# Reading a minibinder's interface with adenylate kinase

The target is adenylate kinase from the Parcubacteria group.

Target sequence: MNDKRYNIVFIGRSGCGKGTQAELLKTLLEKRDGAGNILYVYTGARLRELAGHSEFFTARLLDKKSLKSGELTPNSLAIWACTTEFIHGVTENNHIIVDGSPRAALEAEALDEMFDFLERNNLFHIWLNVSEEWANARMEERGRSDDSPESIRHRLAYYERDVVPAIEFYKKDKKHKFVEINGEQSIEKVHEDIVKAVGL

Starting minibinder sequence: LMDRLRELLEEGLADPDAFAALVMAAFREAEDGDPDDRDPARQERAQREFEEFMGEVLERGEPFEDLAERFKGDRRFRRYLEEYRRRR

The predicted pose of the binder on its target:
Amino acid sequence: MNDKRYNIVFIGRSGCGKGTQAELLKTLLEKRDGAGNILYVYTGARLRELAGHSEFFTARLLDKKSLKSGELTPNSLAIWACTTEFIHGVTENNHIIVDGSPRAALEAEALDEMFDFLERNNLFHIWLNVSEEWANARMEERGRSDDSPESIRHRLAYYERDVVPAIEFYKKDKKHKFVEINGEQSIEKVHEDIVKAVGL
Amino acid sequence: LMDRLRELLEEGLADPDAFAALVMAAFREAEDGDPDDRDPARQERAQREFEEFMGEVLERGEPFEDLAERFKGDRRFRRYLEEYRRRR
């Protein structure tokens, strides 16, 4: 049976355009199926909301360690944020777009378990593939960037350590649809490629 | 992203739905940060760039009132626009 509910998960290098492409797909689906039919999951917003509850010690540490100091958010908090969005927002009929998760293989596994529990069969894992060279060229093109060589090295290390294993987990998964998209194109061309790949 | 938004603004909004989608993507990054990149300096820069861009959008006047209509369903962004206009 064809499941007409779309479930889209984006993954890729920091700065590859996941949020941009997610918003374009959201707009397309809203235009086709109505604005009330999309759950947009953005874990960054939930985490920032939690950090604003200074009455909780965990929220104060999240704010101090992650949001102000740049440490990566623990997998458990990222999973909590994503799961909470699902609990509050999934309906029998809506589409789901996930932006900002997964960032690691543990998150990818947990996310797929949730989609399986929700009986979502039309799930696309979309890898927006950009090279380090392309990403660094974008930083250099700005010329006035405050990015240090240390900051660039940290982003590379994070990608290799955490994000690549999550991509490999999705590639090995034969149950769902893995899609590689060349992210080194204009925003519009990347959007067109995604739309074609998912059958919209 | 911000470069493409400025190009679309200069082109006269031939595709307002695409423009609105890109504005929302920029707003989310400015307000909530990038979970994949927790550099506070980058977030502060994104916030400044978005604020400057929105100033340019709102100074254009009447053609961008349709944008406010497109964003009315997003409570956070609508509140942001109302506060921005109040400060002017």
């Amino acid at each position: 049976m064809n499941d007409k509910r779309y479930n889209i998960v984006f993954i890729g290098r920091s700065g590859c355009g996941k949020g941009t492409q997610a918003e374009l797909l959201k707009t397309l689906l809203e235009k086709r199926d109505g604005a009330g039919n999309i759950l947009y999951v953005y874990t960054g917003a939930r985490l920032r909301e939690l950090a604003g509850h200074s009455e909780f010690f965990t929220a104060r540490l999240l704010d101090k360690k992650s949001l102000k100091s740049g440490e990566l958010t623990p997998n458990s908090l990222a999973i909590w944020a994503c799961t909470t969005e699902f609990i509050h927002g999934v309906t029998e009929n809506n589409h789901i777009i996930v932006d900002g998760s997964p960032r690691a293989a543990l998150e990818a596994e947990a996310l797929d378990e949730m989609f399986d529990f929700l009986e979502r069969n039309n799930l696309f894992h979309i890898w927006l593939n950009v090279s380090e060279e392309w990403a660094n060229a974008r930083m250099e093109e700005r010329g006035r960037s405050d990015d240090s060589p240390e900051s660039i090295r940290h982003r590379l290390a994070y990608y290799e350590r955490d994000v690549v294993p999550a991509i490999e987990f999705y590639k090995k998964d034969k149950k769902h649809k893995f899609v590689e998209i060349n992210g080194e194109q204009s925003i519009e061309k990347v959007h067109e490629d995604i739309v074609k790949a998912v059958g919209l | 992203l911000m470069d493409r938004l400025r190009e679309l603004l200069e082109e006269g909004l031939a595709d307002p739905d695409a423009f609105a989608a890109l504005v929302m993507a920029a707003f989310r990054e400015a307000e909530d940060g990038d979970p994949d990149d927790r550099d506070p300096a980058r977030q502060e820069r994104a916030q400044r760039e978005f604020e400057e861009f929105m100033g340019e959008v709102l100074e254009r006047g009447e053609p961008f009132e349709d944008l406010a209509e497109r964003f009315k369903g997003d409570r956070r962004f609508r509140r942001y626009l109302e506060e921005y206009r109040r400060r002017r």

Every structure and outcome here comes from computer prediction, not from laboratory measurement.

## Helix 2 and the loop after it

Would L22A help or hurt the interaction with the target?

Prediction: It hurts badly. In the starting sequence, the first working design, Leu22 in binder helix 2 rests against target Leu24. With alanine, no reliable binding arrangement emerges, suggesting that the interface needs this larger hydrophobic side chain.

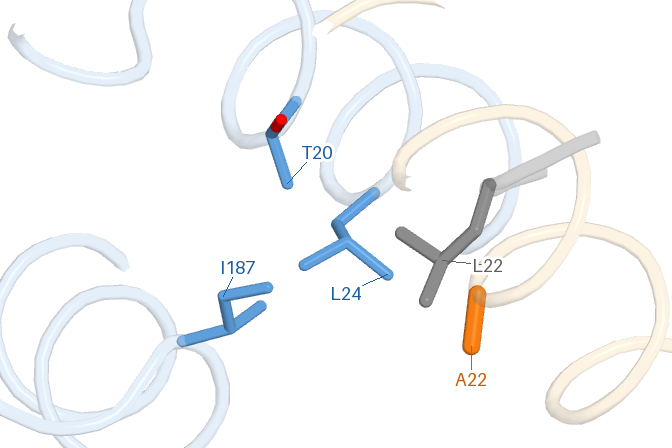
L22A beside target Thr20, Leu24 and Ile187, with the old side chain gray, the new one orange and target residues blue. Throughout, dashed lines are the polar contacts of just the one model drawn; the text counts only contacts that most of the models share.

Does D36I improve binding, or is it a liability?

Prediction: Neither, so Asp36 stays. This binder loop residue forms a salt bridge with target Lys18, touches Ser14 and hydrogen-bonds to Tyr158. Isoleucine gives up the polar bonds but lies against target Arg103 and Tyr158, which may compensate.

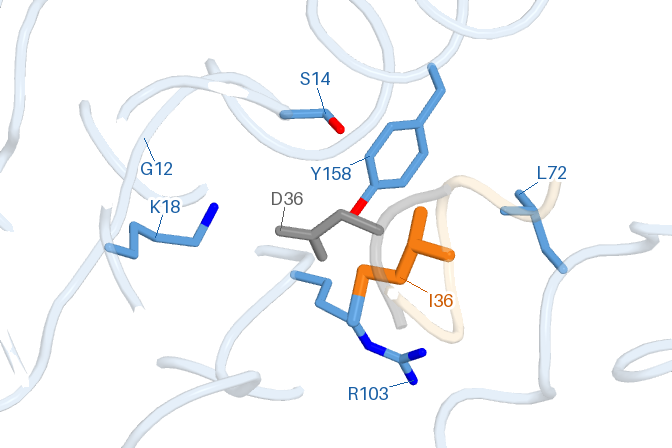
D36I with target Ser14, Lys18, Arg103 and Tyr158.

Does A21L favour or disfavour binding?

Prediction: It strongly disfavours binding. Binder Ala21, in helix 2, nestles against target Glu23 and Leu24. The mutant cannot be placed with confidence, probably because leucine is too large for the gap.

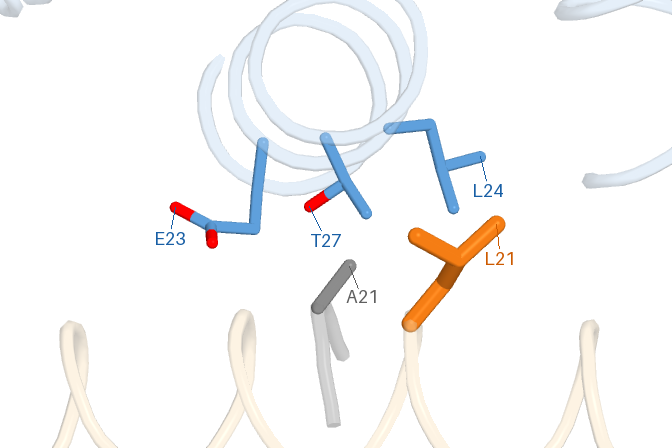
A21L with target Glu23, Leu24 and Thr27.

How should R28F compare with the working design?

Prediction: Likely much impaired. From helix 2, binder Arg28 forms a salt bridge with target Glu23 and lies along Tyr40 and Tyr42. Phenylalanine might seem a good partner for tyrosines, but it cannot pair with a charge, and the mutant finds no convincing fit.

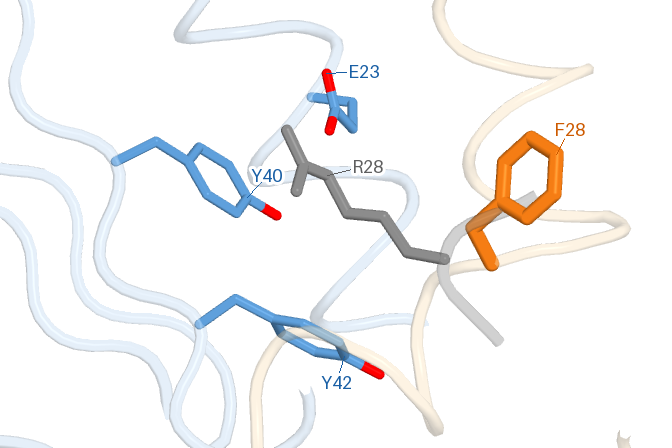
R28F laid onto the earlier design's pose, with target Glu23, Tyr40 and Tyr42.

Does the E31R mutant bind more tightly or more loosely?

Prediction: About as well, and Glu31 stays. This helix 2 residue makes a backbone hydrogen bond to target Arg48, which the new arginine only grazes. Nearby contacts shift, but tolerance of a charge reversal suggests that this side chain contributes little.

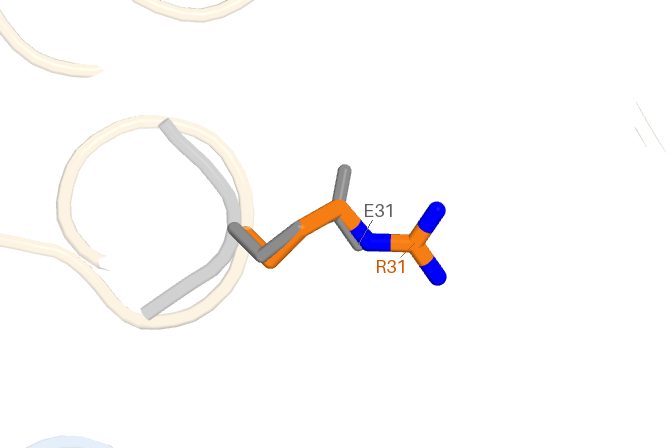
E31R, with no target residue close enough to be drawn.

Does binding drop with A25V?

Prediction: No, it climbs, and this mutant becomes the working design. Binder Ala25 touches target Glu23, whereas valine meets Gly19. Along the same helix, binder Leu22 moves from target Leu24 to Thr20, and binder Arg28 gains a hydrogen bond to target Tyr40. Binder Gly33 loses its backbone bond to target Tyr42. Valine plausibly fills space beside the glycine and reseats the helix.

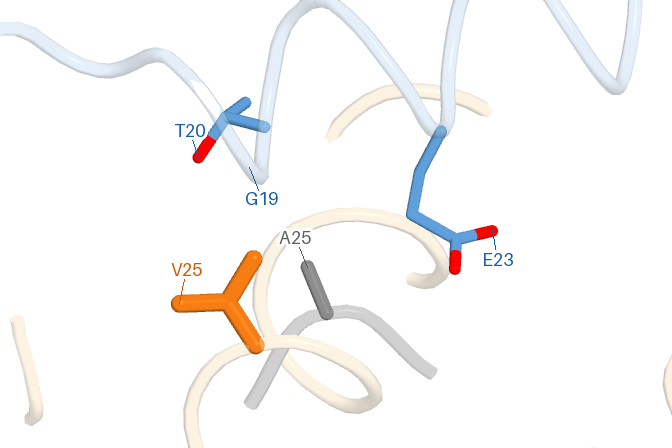
A25V with target Gly19, Thr20 and Glu23.

## Around target Ala45 and Ser14

Would D32W help or hurt?

Prediction: Neither, really, so it is not kept. Binder Asp32, at the end of helix 2, touches target Tyr42 and Gly44 and makes a backbone hydrogen bond to Arg48. Tryptophan loses that bond but spreads across all of these and Ala45. There is evidently room for a ring, though wider coverage brings no net gain here.

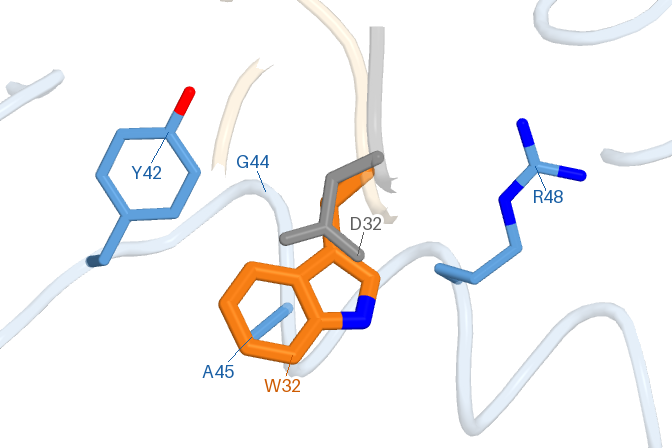
D32W with target Tyr42, Gly44, Ala45 and Arg48.

Is R76G an improvement or a liability?

Prediction: It is neutral, and Arg76 stays. This residue in binder helix 5 only brushes target Ala45, and glycine makes no lasting contact. The position seems peripheral in this design.

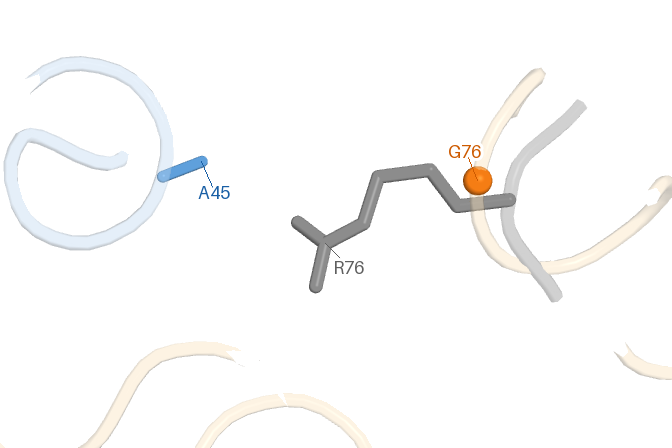
R76G with target Ala45.

Is binding favoured or disfavoured by D34S?

Prediction: Strongly disfavoured. Asp34, in the binder loop, hydrogen-bonds to target Ser14, and the serine mutant has no dependable bound structure. Serine can also hydrogen-bond, but it is shorter and uncharged, so aspartate's reach or charge may matter, perhaps also for shaping the loop.

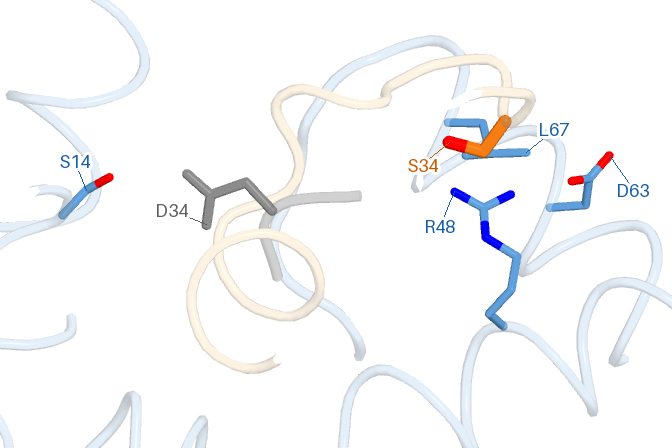
D34S laid onto the earlier design's pose, with target Ser14, Arg48, Asp63 and Leu67.

## Along the face of helix 2

What is the expected outcome of L22K?

Prediction: Likely far weaker binding than the working design. Binder Leu22 now sits against target Thr20 and Ile187, and lysine leaves the complex unresolved. Alongside L22A, this suggests that the site needs both bulk and nonpolar character.

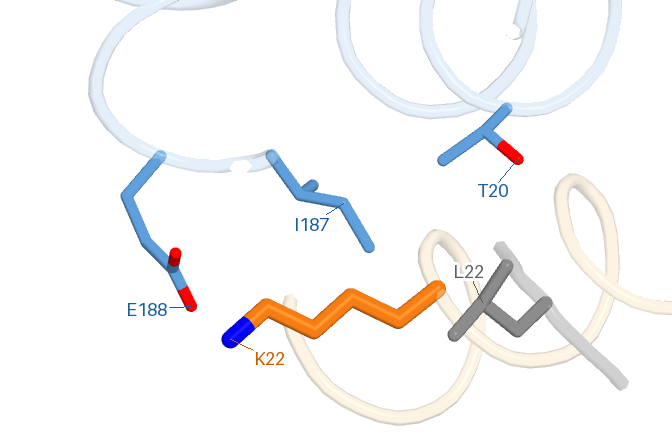
L22K laid onto the earlier design's pose, with target Thr20, Ile187 and Glu188.

With Val25 in place, does R28F bind more tightly or more loosely?

Prediction: Much more loosely. Binder Arg28 now forms salt bridges with target Glu23 and Asp99, hydrogen-bonds to Tyr40 and rests on Tyr42. Phenylalanine can supply none of those polar bonds, and again no credible complex appears.

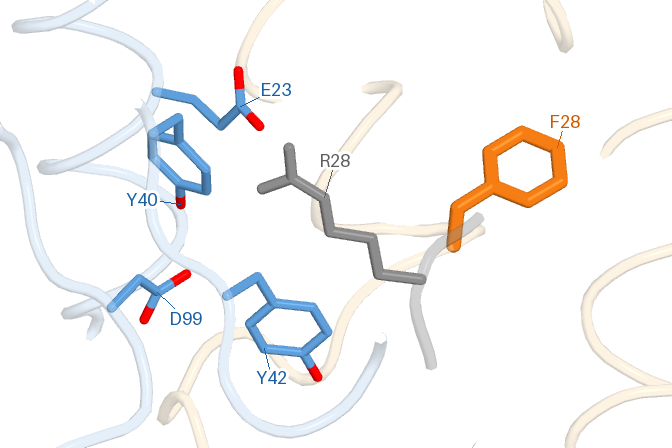
R28F with target Glu23, Tyr40, Tyr42 and Asp99.

Does R28I make binding drop?

Prediction: Yes, it drops, though less than with phenylalanine. Isoleucine keeps contact with target Tyr42 but loses the salt bridges and the bond to Tyr40. Hydrophobic contact alone seems unable to replace arginine's polar network, so Arg28 stays.

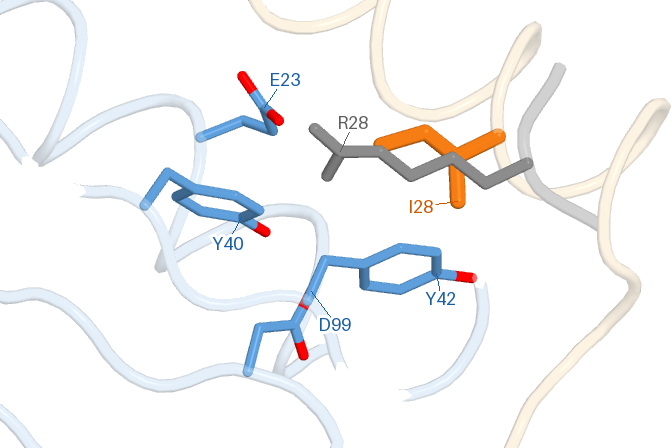
R28I with target Glu23, Tyr40, Tyr42 and Asp99.

Would D32F help or hurt the interaction?

Prediction: It helps, and joins Val25 in the working design. Phenylalanine trades aspartate's backbone bond to target Arg48 for broad contact with Tyr42, Gly44, Ala45 and Arg48. Binder Gly33 regains its bond to target Tyr42, while binder Arg28 loses its salt bridge to target Asp99. Tryptophan does all this too, so these contacts do not explain the difference. The smaller ring may simply fit better.

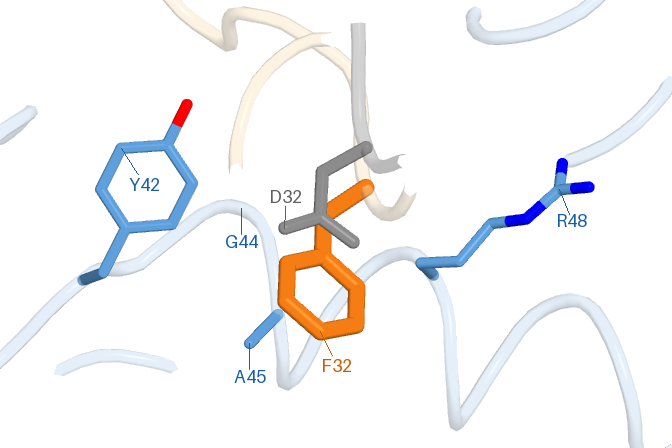
D32F with target Tyr42, Gly44, Ala45 and Arg48.

Does A18L improve binding, or is it a liability?

Prediction: It improves binding and is carried forward with Val25 and Phe32. Binder Ala18, early in helix 2, scarcely reaches target Leu24, whereas leucine settles against target Ile187. The longer side chain probably buries more nonpolar surface.

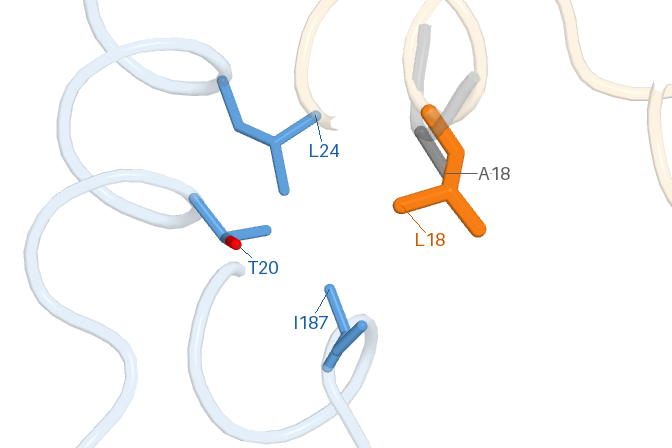
A18L with target Thr20, Leu24 and Ile187.

## The loop and the start of helix 3

Does D36F favour or disfavour binding?

Prediction: It heavily disfavours binding. Binder Asp36 touches target Ser14 and pairs with Lys18, while the mutant has no trustworthy placement. Isoleucine lost that salt bridge harmlessly in an earlier design, so the bulky ring is a likelier cause than the missing charge.

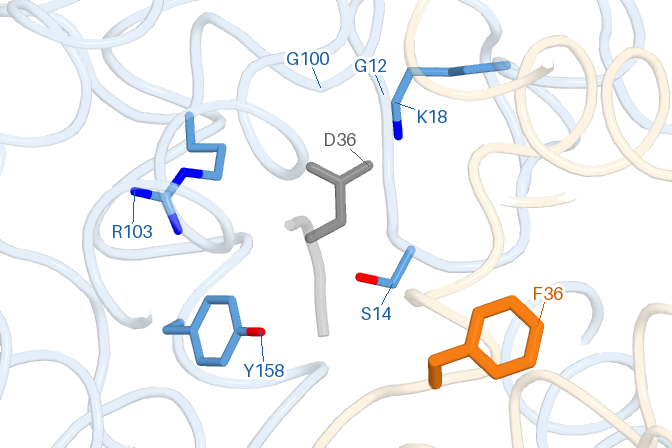
D36F laid onto the earlier design's pose, with target Ser14, Lys18, Arg103 and Tyr158.

How should P40Y compare with the working design?

Prediction: Likely comparable, so Pro40 stays. At the start of binder helix 3, proline lies against target Lys68, Ser69 and Gly70. Tyrosine retains only Lys68, suggesting that the wider contact is dispensable.

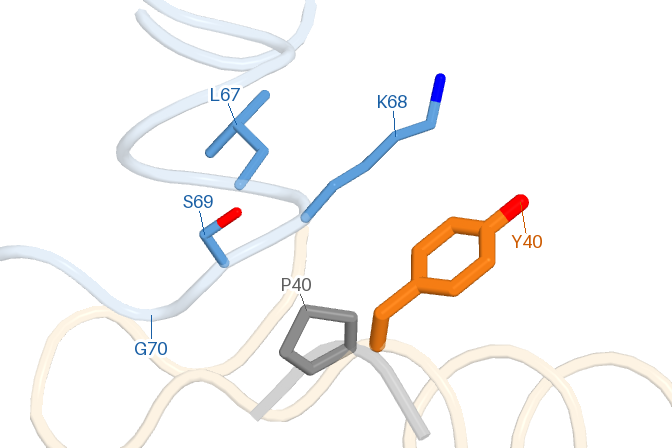
P40Y with target Lys68, Ser69 and Gly70.

Does the R38Y mutant hold the target more tightly or more loosely?

Prediction: Neither, and the substitution is not kept. Arg38, in the binder loop, hydrogen-bonds to target Ser66 and leans on Leu67. Tyrosine touches both without the hydrogen bond, so either long side chain appears to serve.

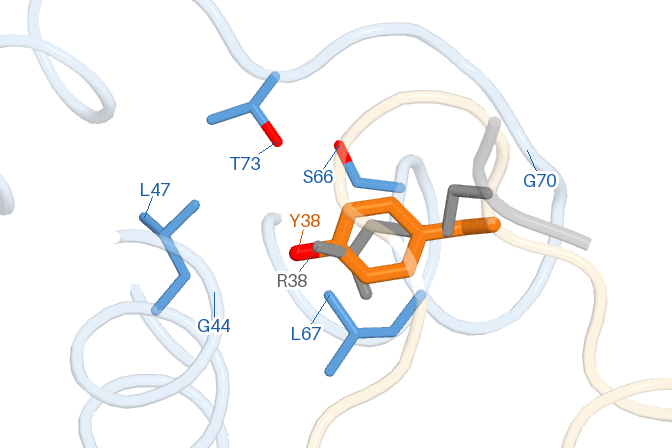
R38Y with target Ser66, Leu67 and Gly70.

## What this target wants

The best design overall is A18L/A25V/D32F. It has a confidently modelled interface and is predicted to bind far better than the starting minibinder.

Final sequence: LMDRLRELLEEGLADPDLFAALVMVAFREAEFGDPDDRDPARQERAQREFEEFMGEVLERGEPFEDLAERFKGDRRFRRYLEEYRRRR

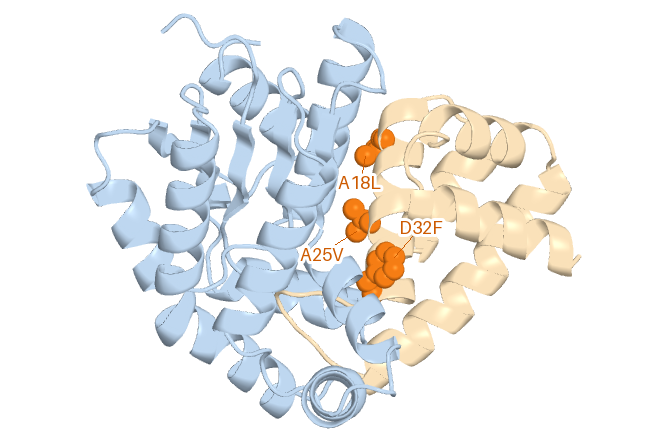
The whole final complex, with the target pale blue, the binder pale orange and side chains that differ from the start as orange spheres.

The predictions favour a helix 2 face with nonpolar side chains sized to each site. Binder Leu18 reaches target Ile187, binder Leu22 meets target Thr20, and binder Val25 covers target Gly19 and Thr20. Binder position 21 is best left as small as alanine beside target Leu24. At binder position 32, phenylalanine suits the patch from target Tyr42 to Arg48 better than aspartate or tryptophan does.

They also favour keeping the polar anchors: binder Arg28 for target Glu23 and Tyr40, and binder Asp34, which bonds to target Ser14 in an earlier design. Binder positions 31, 38, 40 and 76 tolerate the substitutions tried, without gain.

The changes to avoid, on these predictions, are shrinking or charging binder Leu22, putting leucine at 21, making 28 hydrophobic, shortening Asp34 to serine and placing phenylalanine at 36.